A binder that settles on a charged, polar surface must displace water, and it recovers that cost only through well-placed charges, hydrogen bonds and close packing. The site considered here, on an acylphosphatase from Alphaproteobacteria, posed this problem with a mixture of exposed loop backbone, aromatic rings, arginines and lysines. All structures and binding outcomes described below were predicted by computation, and none was measured in a laboratory.

Target sequence: MSKLSRRYFVTGRVQGVGYRYWATTRAKALNLVGWVRNRRDGRVEILAYGEKSDLDSLGQDLHAGPEAAQVDAVEEGPVTPEEAELAAGATKFSQTPTL

Starting sequence of the 94-residue minibinder: HPLTPEERAREAAEAVGRKALELEEERGEVVDVDTVPRPLSPDAAVLIADVYIGDADDDIPKIRFRKVGDSVEVLKEDPEYLDVAEELREVLLQ

A model of the two together, with the target as the first chain:
Amino acid sequence: MSKLSRRYFVTGRVQGVGYRYWATTRAKALNLVGWVRNRRDGRVEILAYGEKSDLDSLGQDLHAGPEAAQVDAVEEGPVTPEEAELAAGATKFSQTPTL
Amino acid sequence: HPLTPEERAREAAEAVGRKALELEEERGEVVDVDTVPRPLSPDAAVLIADVYIGDADDDIPKIRFRKVGDSVEVLKEDPEYLDVAEELREVLLQ
């Protein structure tokens, strides 16, 4: 019914191991739109838009990852109104370059 | 003491992952590698490496490698990314 935007940060051995592709696949299966990217601090960052239950499911799924990944933590982060509006306008879930 | 075949496959997986991050920085677009090391026999391991480039809107790897020991086979290679494939192959051959 009511859709929202949510940000996740994933900490661990999560870069260069296929995590962004894996996360993209999970988000698409949950009918979420948005993006995933690497951060220069070593984390993976996700901004997703969709149903609350699907966002909750994504958050749980993010603890797993592909075989080569080692996830230490998944934390929810703030979303500005501008970011929420941009995420709500997305038509797919995609990977974006490291920031 | 010499590494086991599986340990060598994991080292190769780490090396190609590090190289992919370097290539992403140079190109300004996603380059990521999903690697799957598996035992093939007591004395051998196989590494399958799937390379995803760009926003992965079709969920299909652009390049796929199969490494067994010192041998690297290119199972799939998108013509647009031959330069990426060669750089990653060189790392897998080390």

In the starting model, the binder's first strand met the target's Gln15 to Gly18 loop. Binder Asp32 and Val33 hydrogen-bonded to its backbone, while Leu21, on the first helix, rested against target Gln15 and Gly16. Acidic binder residues paired with the target's Arg13, Arg20, Lys28, Arg40 and Lys92. Each candidate was compared with the working design, the best sequence up to that point.

The first candidate had glutamate in place of Val31 and glutamine in place of Val36, both on the binder's first strand. It was predicted to bind much more weakly. The valines had only grazed target Arg20 and Glu67, respectively, and the new complex could not be modelled reliably. Valine favors strand geometry, so the pair may have served to shape the binder.

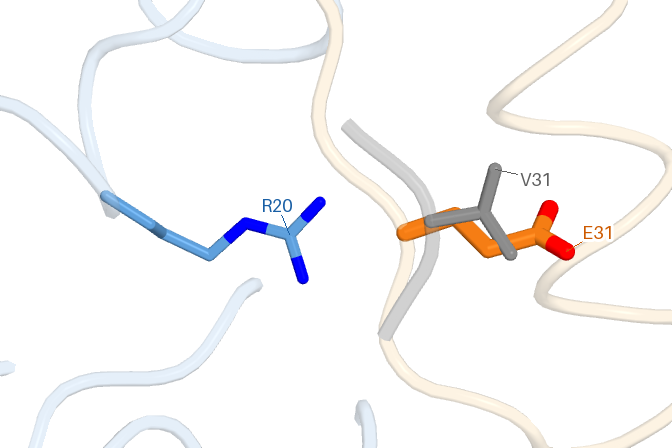
Glutamate (orange) in place of binder Val31 (gray), with target Arg20 (blue). In every panel, a dashed line is a polar contact in that particular model; the text counts only contacts that most of the models share.

With glutamate in place of Leu21 and asparagine in place of Glu24 on the first helix, computed binding went down sharply. Leucine had covered target Gln15 and Gly16, and Glu24 had formed a salt bridge with target Arg20 and hydrogen-bonded to target Thr98. No dependable bound arrangement emerged, so the cost could not be divided between the substitutions.

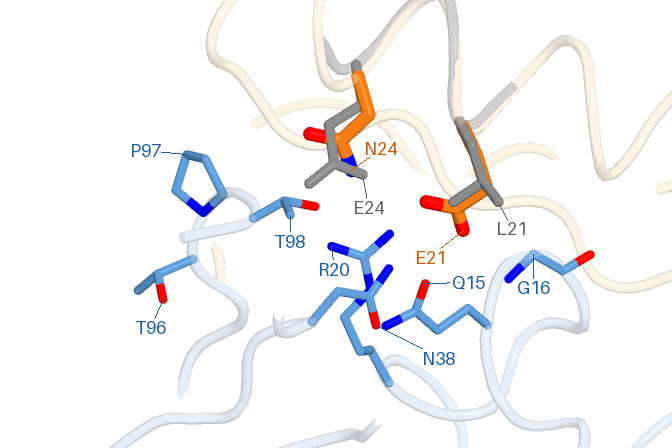
Glutamate in place of binder Leu21 and asparagine in place of Glu24, overlaid on the earlier pose, with target Gln15, Gly16, Arg20 and Thr98.

Arginine in place of Glu25, together with glutamate in place of Asp59, was predicted to be harmless. On the helix, a salt bridge to target Arg40 gave way to neighboring positive charges. In the binder's loop, the longer Glu59 kept the salt bridge to target Lys28 and also reached target Tyr21. A loss and a gain may have cancelled, and the working design stayed as it was.

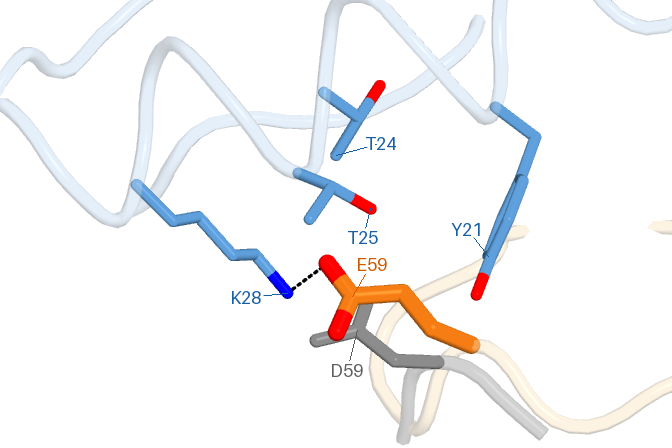
Glutamate in place of binder Asp59, with target Tyr21 and Lys28.

A candidate with tyrosine in place of Asp34, on the first strand, was predicted to bind more tightly. The aspartate had made little contact, whereas the ring lay against target Gly18, Tyr21 and Pro66. Binder Asp32 and Tyr52 also gained hydrogen bonds to target Tyr21. Glycine, tyrosine and proline offer surfaces that suit an aromatic ring, which probably filled space the short, charged side chain could not use. This became the working design.

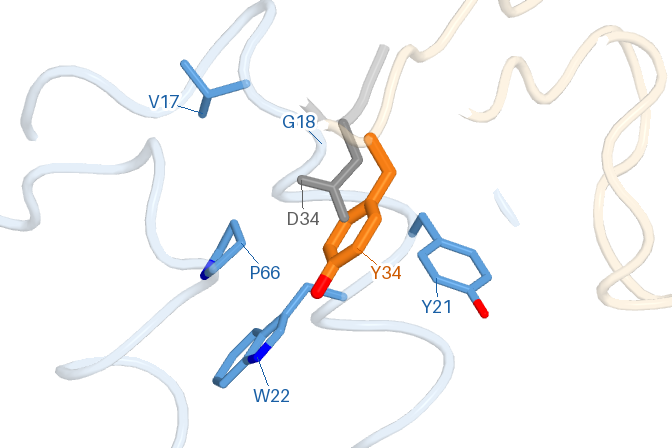
Tyrosine in place of binder Asp34, with target Gly18, Tyr21 and Pro66.

Asparagine in place of Leu21 and arginine in place of Asp57 were together predicted to be very harmful. Asparagine only brushed the target loop that leucine had covered. The arginine still lay against target Lys92, but a salt bridge had become a meeting of like charges. Either substitution could have accounted for the decline.

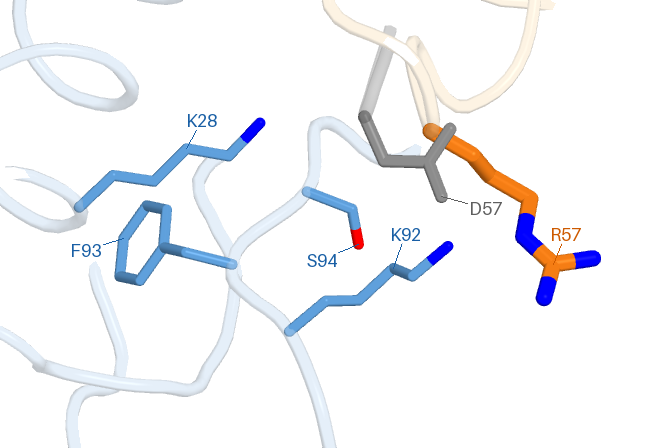
Arginine in place of binder Asp57, with target Lys28 and Lys92.

Computed binding also went down steeply with glutamate in place of Val30, in the loop before the first strand. Valine had nestled against target Gln95, Thr96 and Pro97. Glutamate gained a hydrogen bond to the Thr96 backbone but left Pro97, and binder Glu24 lost its bond to the backbone of target Thr98. Partly shielding a carboxylate from water plausibly cost more than the new bond returned.

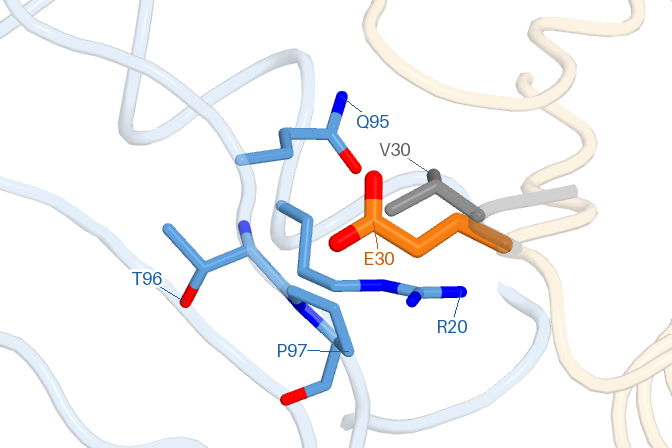
Glutamate in place of binder Val30, with target Gln95, Thr96 and Pro97.

Alanine in place of Val30 left computed binding about the same and was not adopted. Most of the valine's packing disappeared, as did the same Glu24 hydrogen bond, while binder Asp32 and Asp55 gained bonds to the target backbone. Since these losses were tolerable, the glutamate's penalty more likely arose from its charge or length.

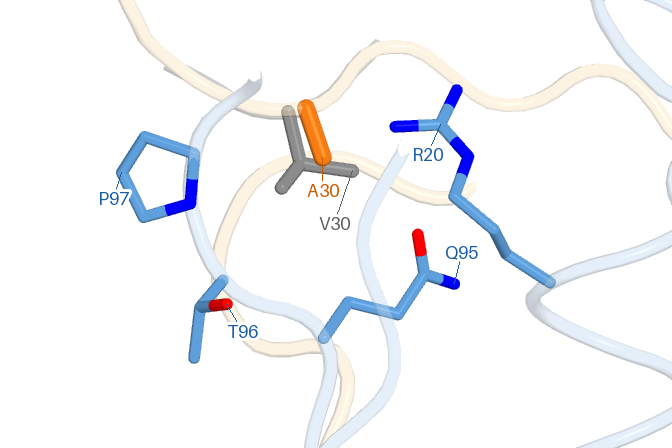
Alanine in place of binder Val30, with target Arg20, Gln95, Thr96 and Pro97.

The next candidate carried valine in place of Pro37 and tyrosine in place of Ala56, and computed binding went up. On the first strand, the backbone of Val37 hydrogen-bonded to target Glu67, which proline had scarcely reached. Proline lacks an amide hydrogen, so its replacement may have supplied a missing donor. The loop tyrosine merely skimmed target Gln95. Although their separate contributions were unknown, both substitutions entered the working design.

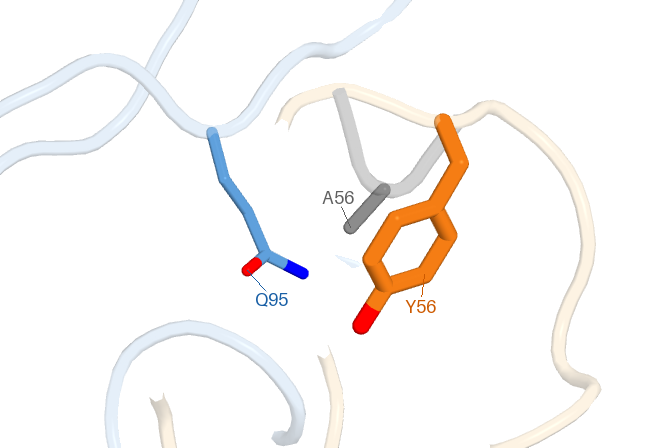
Tyrosine in place of binder Ala56, with target Gln95.

Glutamine in place of Val30, combined with tyrosine in place of Gly54, was predicted to be harmful. Glutamine exchanged packing against target Gln95 and Thr96 for contact and a hydrogen bond with target Arg20, while the new loop tyrosine found no lasting partner. Hydrogen bonds from binder Asp32 and Tyr52 to target Tyr21 were lost. A long polar side chain at position 30, or the loss of a flexible glycine, may have been responsible.

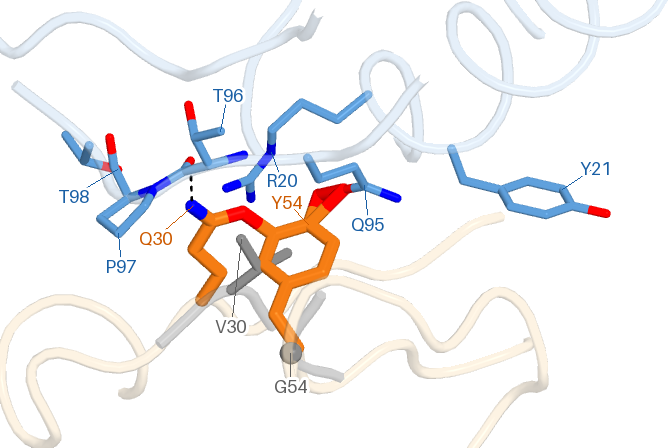
Glutamine in place of binder Val30 and tyrosine in place of Gly54, with target Arg20, Tyr21 and Gln95.

With methionine in place of Val33 and histidine in place of Tyr56, the binder was predicted to bind more weakly. Position 33 kept its backbone hydrogen bond to target Gly18, and position 56 lost only a marginal contact with target Gln95. The contacts did not explain this result.

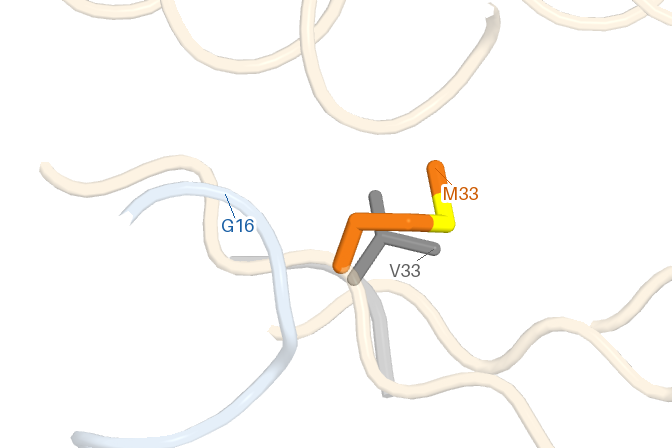
Methionine in place of binder Val33, with target Gly16.

Aspartate in place of Glu14 and proline in place of Thr35 made no appreciable difference to computed binding. The shorter acid on the helix preserved the salt bridge to target Arg13. On the strand, proline fitted against target Val17 and Ala68, where threonine had made only glancing contacts. The added packing brought no net gain in this pairing, and neither substitution was kept.

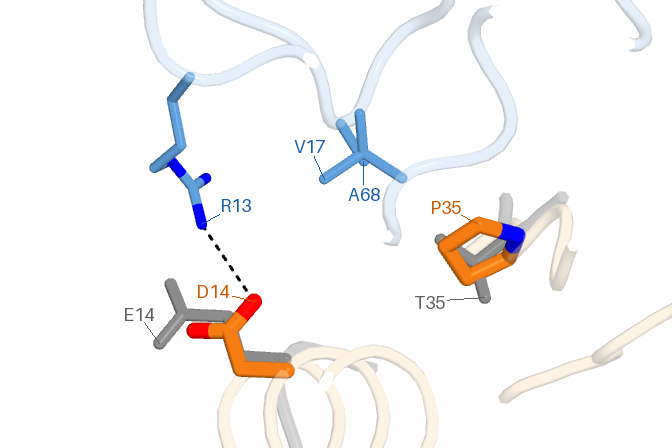
Proline in place of binder Thr35 and aspartate in place of Glu14, with target Arg13, Val17 and Ala68.

A candidate with lysine in place of both Arg38 and Gly54 was predicted to bind far more weakly. The strand arginine had formed a salt bridge with target Glu67, but neither lysine engaged the target steadily. Lysine preserves arginine's charge without its broad hydrogen-bonding group, which may have mattered. As before, however, removing Gly54 could have strained the binder's loop.

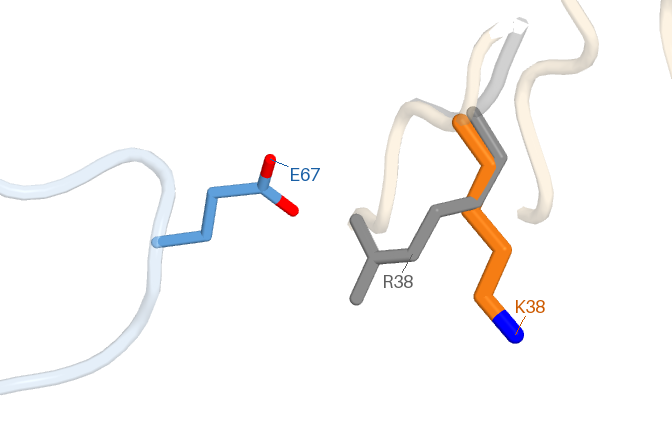
Lysine in place of binder Arg38, with target Glu67.

Proline in place of Gly17 and glutamine in place of Glu25, both on the binder's first helix, sent computed binding far down. Proline made closer contact with target Gly16 and Val17, but the neutral glutamine gave up the salt bridge to target Arg40, and hydrogen bonds to target Tyr21 disappeared. Proline also tends to distort helices, which could have outweighed its added packing.

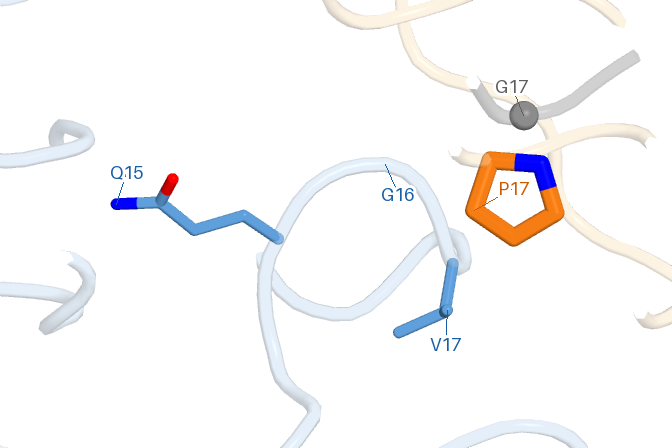
Proline in place of binder Gly17, with target Gln15, Gly16 and Val17.

Glutamine in place of Leu21, with glutamate in place of Pro39, was predicted to be strongly harmful. Glutamine still lay against target Gln15 and Gly16 and even hydrogen-bonded to Gln15, while binder position 39 had no stable target contact in either form. The contacts thus offered no clear cause. Burial of a polar amide and loss of proline's rigidity were both possibilities.

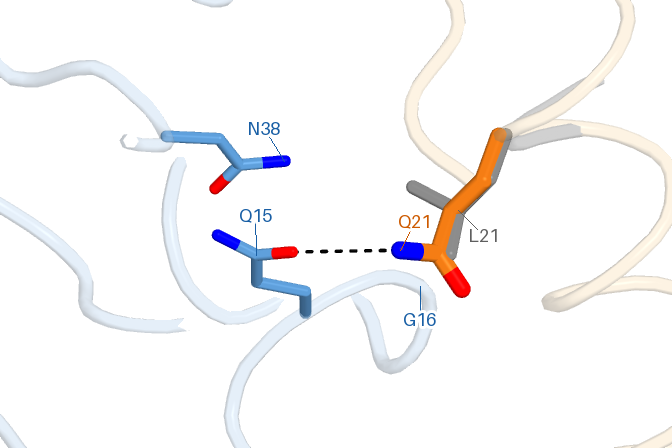
Glutamine in place of binder Leu21, with target Gln15, Gly16 and Asn38.

When proline in place of Thr35 was paired with alanine in place of Tyr56, computed binding went up. Proline again sat against target Val17 and Ala68, and the restored alanine touched the target only lightly. Binder Glu24 regained its bond to the backbone of target Thr98 and binder Val30 its contact with target Pro97, although hydrogen bonds to target Arg20 and Tyr21 were lost. Because the earlier Pro35 candidate had shown no gain, the accompanying substitutions apparently mattered. This candidate became the working design.

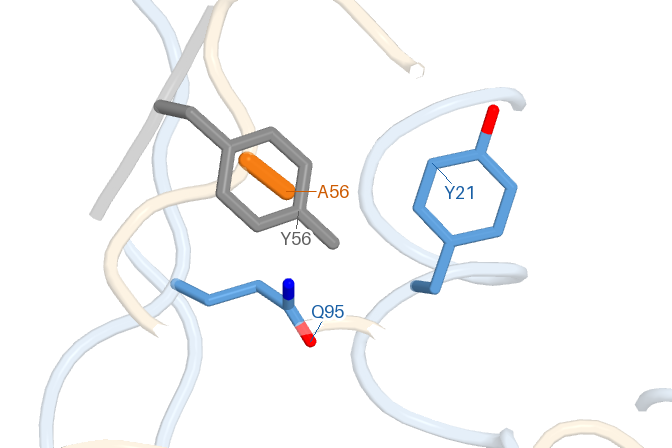
Alanine in place of binder Tyr56, with target Tyr21 and Gln95.

With asparagine in place of Leu21 and valine in place of Tyr52, the design was predicted to bind much more weakly. Valine, on the second strand, maintained contact with target Tyr21, but asparagine again failed to cover target Gln15 and Gly16. Binder Asp32 lost its hold on target Gly18, and binder Pro35 left target Ala68. Both Asn21 candidates lost the packing of Asp32 against Gly18, suggesting that leucine helped seat the strand.

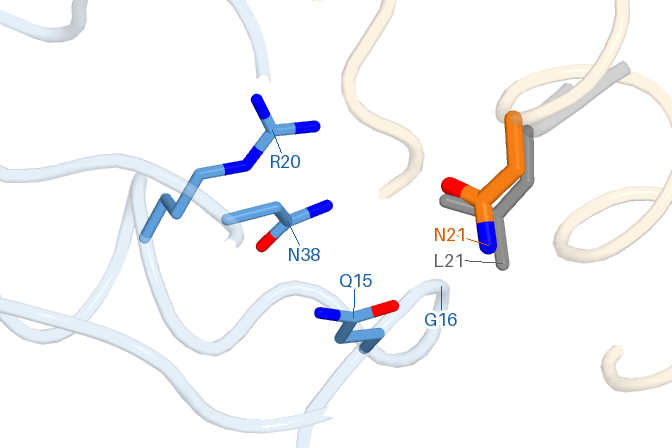
Asparagine in place of binder Leu21, with target Gln15, Gly16, Arg20 and Asn38.

Lysine in place of Glu14 was predicted to be harmless, though no better, and was not retained. In this working design the helix glutamate barely reached target Arg13, and the same was true of lysine. Reversing a charge probably mattered little at so loose a contact.

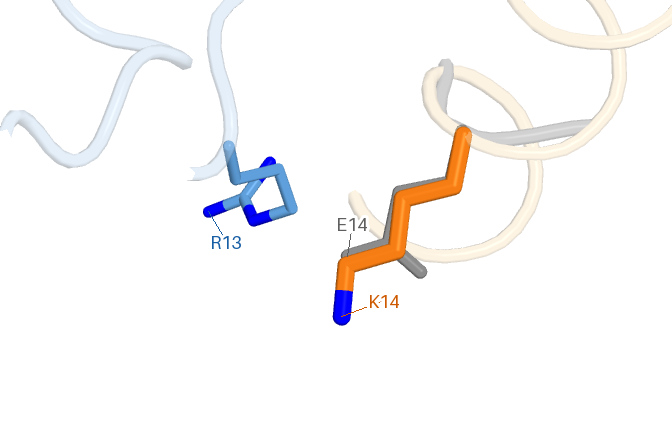
Lysine in place of binder Glu14, with target Arg13.

The best design overall had tyrosine in place of Asp34, proline in place of Thr35 and valine in place of Pro37. Its interface was modelled with confidence, and it was predicted to bind much more tightly than the starting design.

Final sequence: HPLTPEERAREAAEAVGRKALELEEERGEVVDVYPVVRPLSPDAAVLIADVYIGDADDDIPKIRFRKVGDSVEVLKEDPEYLDVAEELREVLLQ

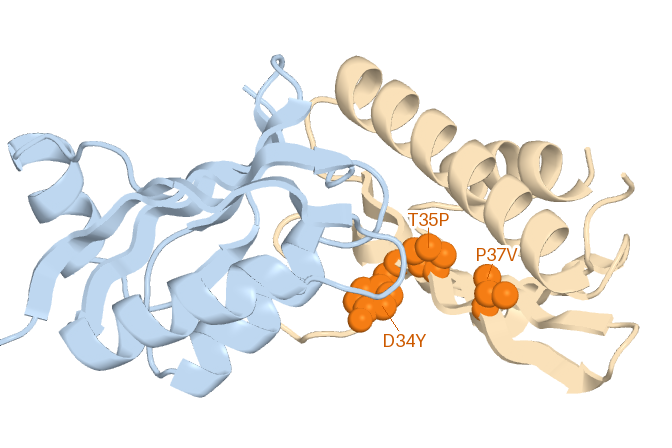
The final complex, with the target in pale blue, the binder in pale orange and binder Tyr34, Pro35 and Val37 as orange spheres.

Taken together, the predictions favored a binder whose first strand fitted closely to the target's loops. Its Asp32 bridged target Gly18 and Arg20, and its backbone at positions 33 and 37 hydrogen-bonded to target Gly18 and Glu67. An aromatic ring at binder position 34, against target Tyr21 and Pro66, gave the only gain traced to a single substitution, while Pro35 supplied nonpolar contact with target Val17 and Ala68. Around this strand, the favored binder kept a hydrophobic Leu21, a small nonpolar residue at position 30, Tyr52 against target Tyr21, and acids facing target Arg20, Lys28, Arg40 and Lys92. Binder position 14 tolerated either charge.

The predictions argued most directly against glutamate at binder position 30. On the evidence of paired substitutions alone, they also disfavored polar residues at position 21, proline within the first helix, a positive charge facing target Lys92, and replacement of the binder's original first-strand valines, Arg38 or Gly54. An added hydrogen bond was not enough to raise computed binding when it came from a polar side chain in a formerly nonpolar contact.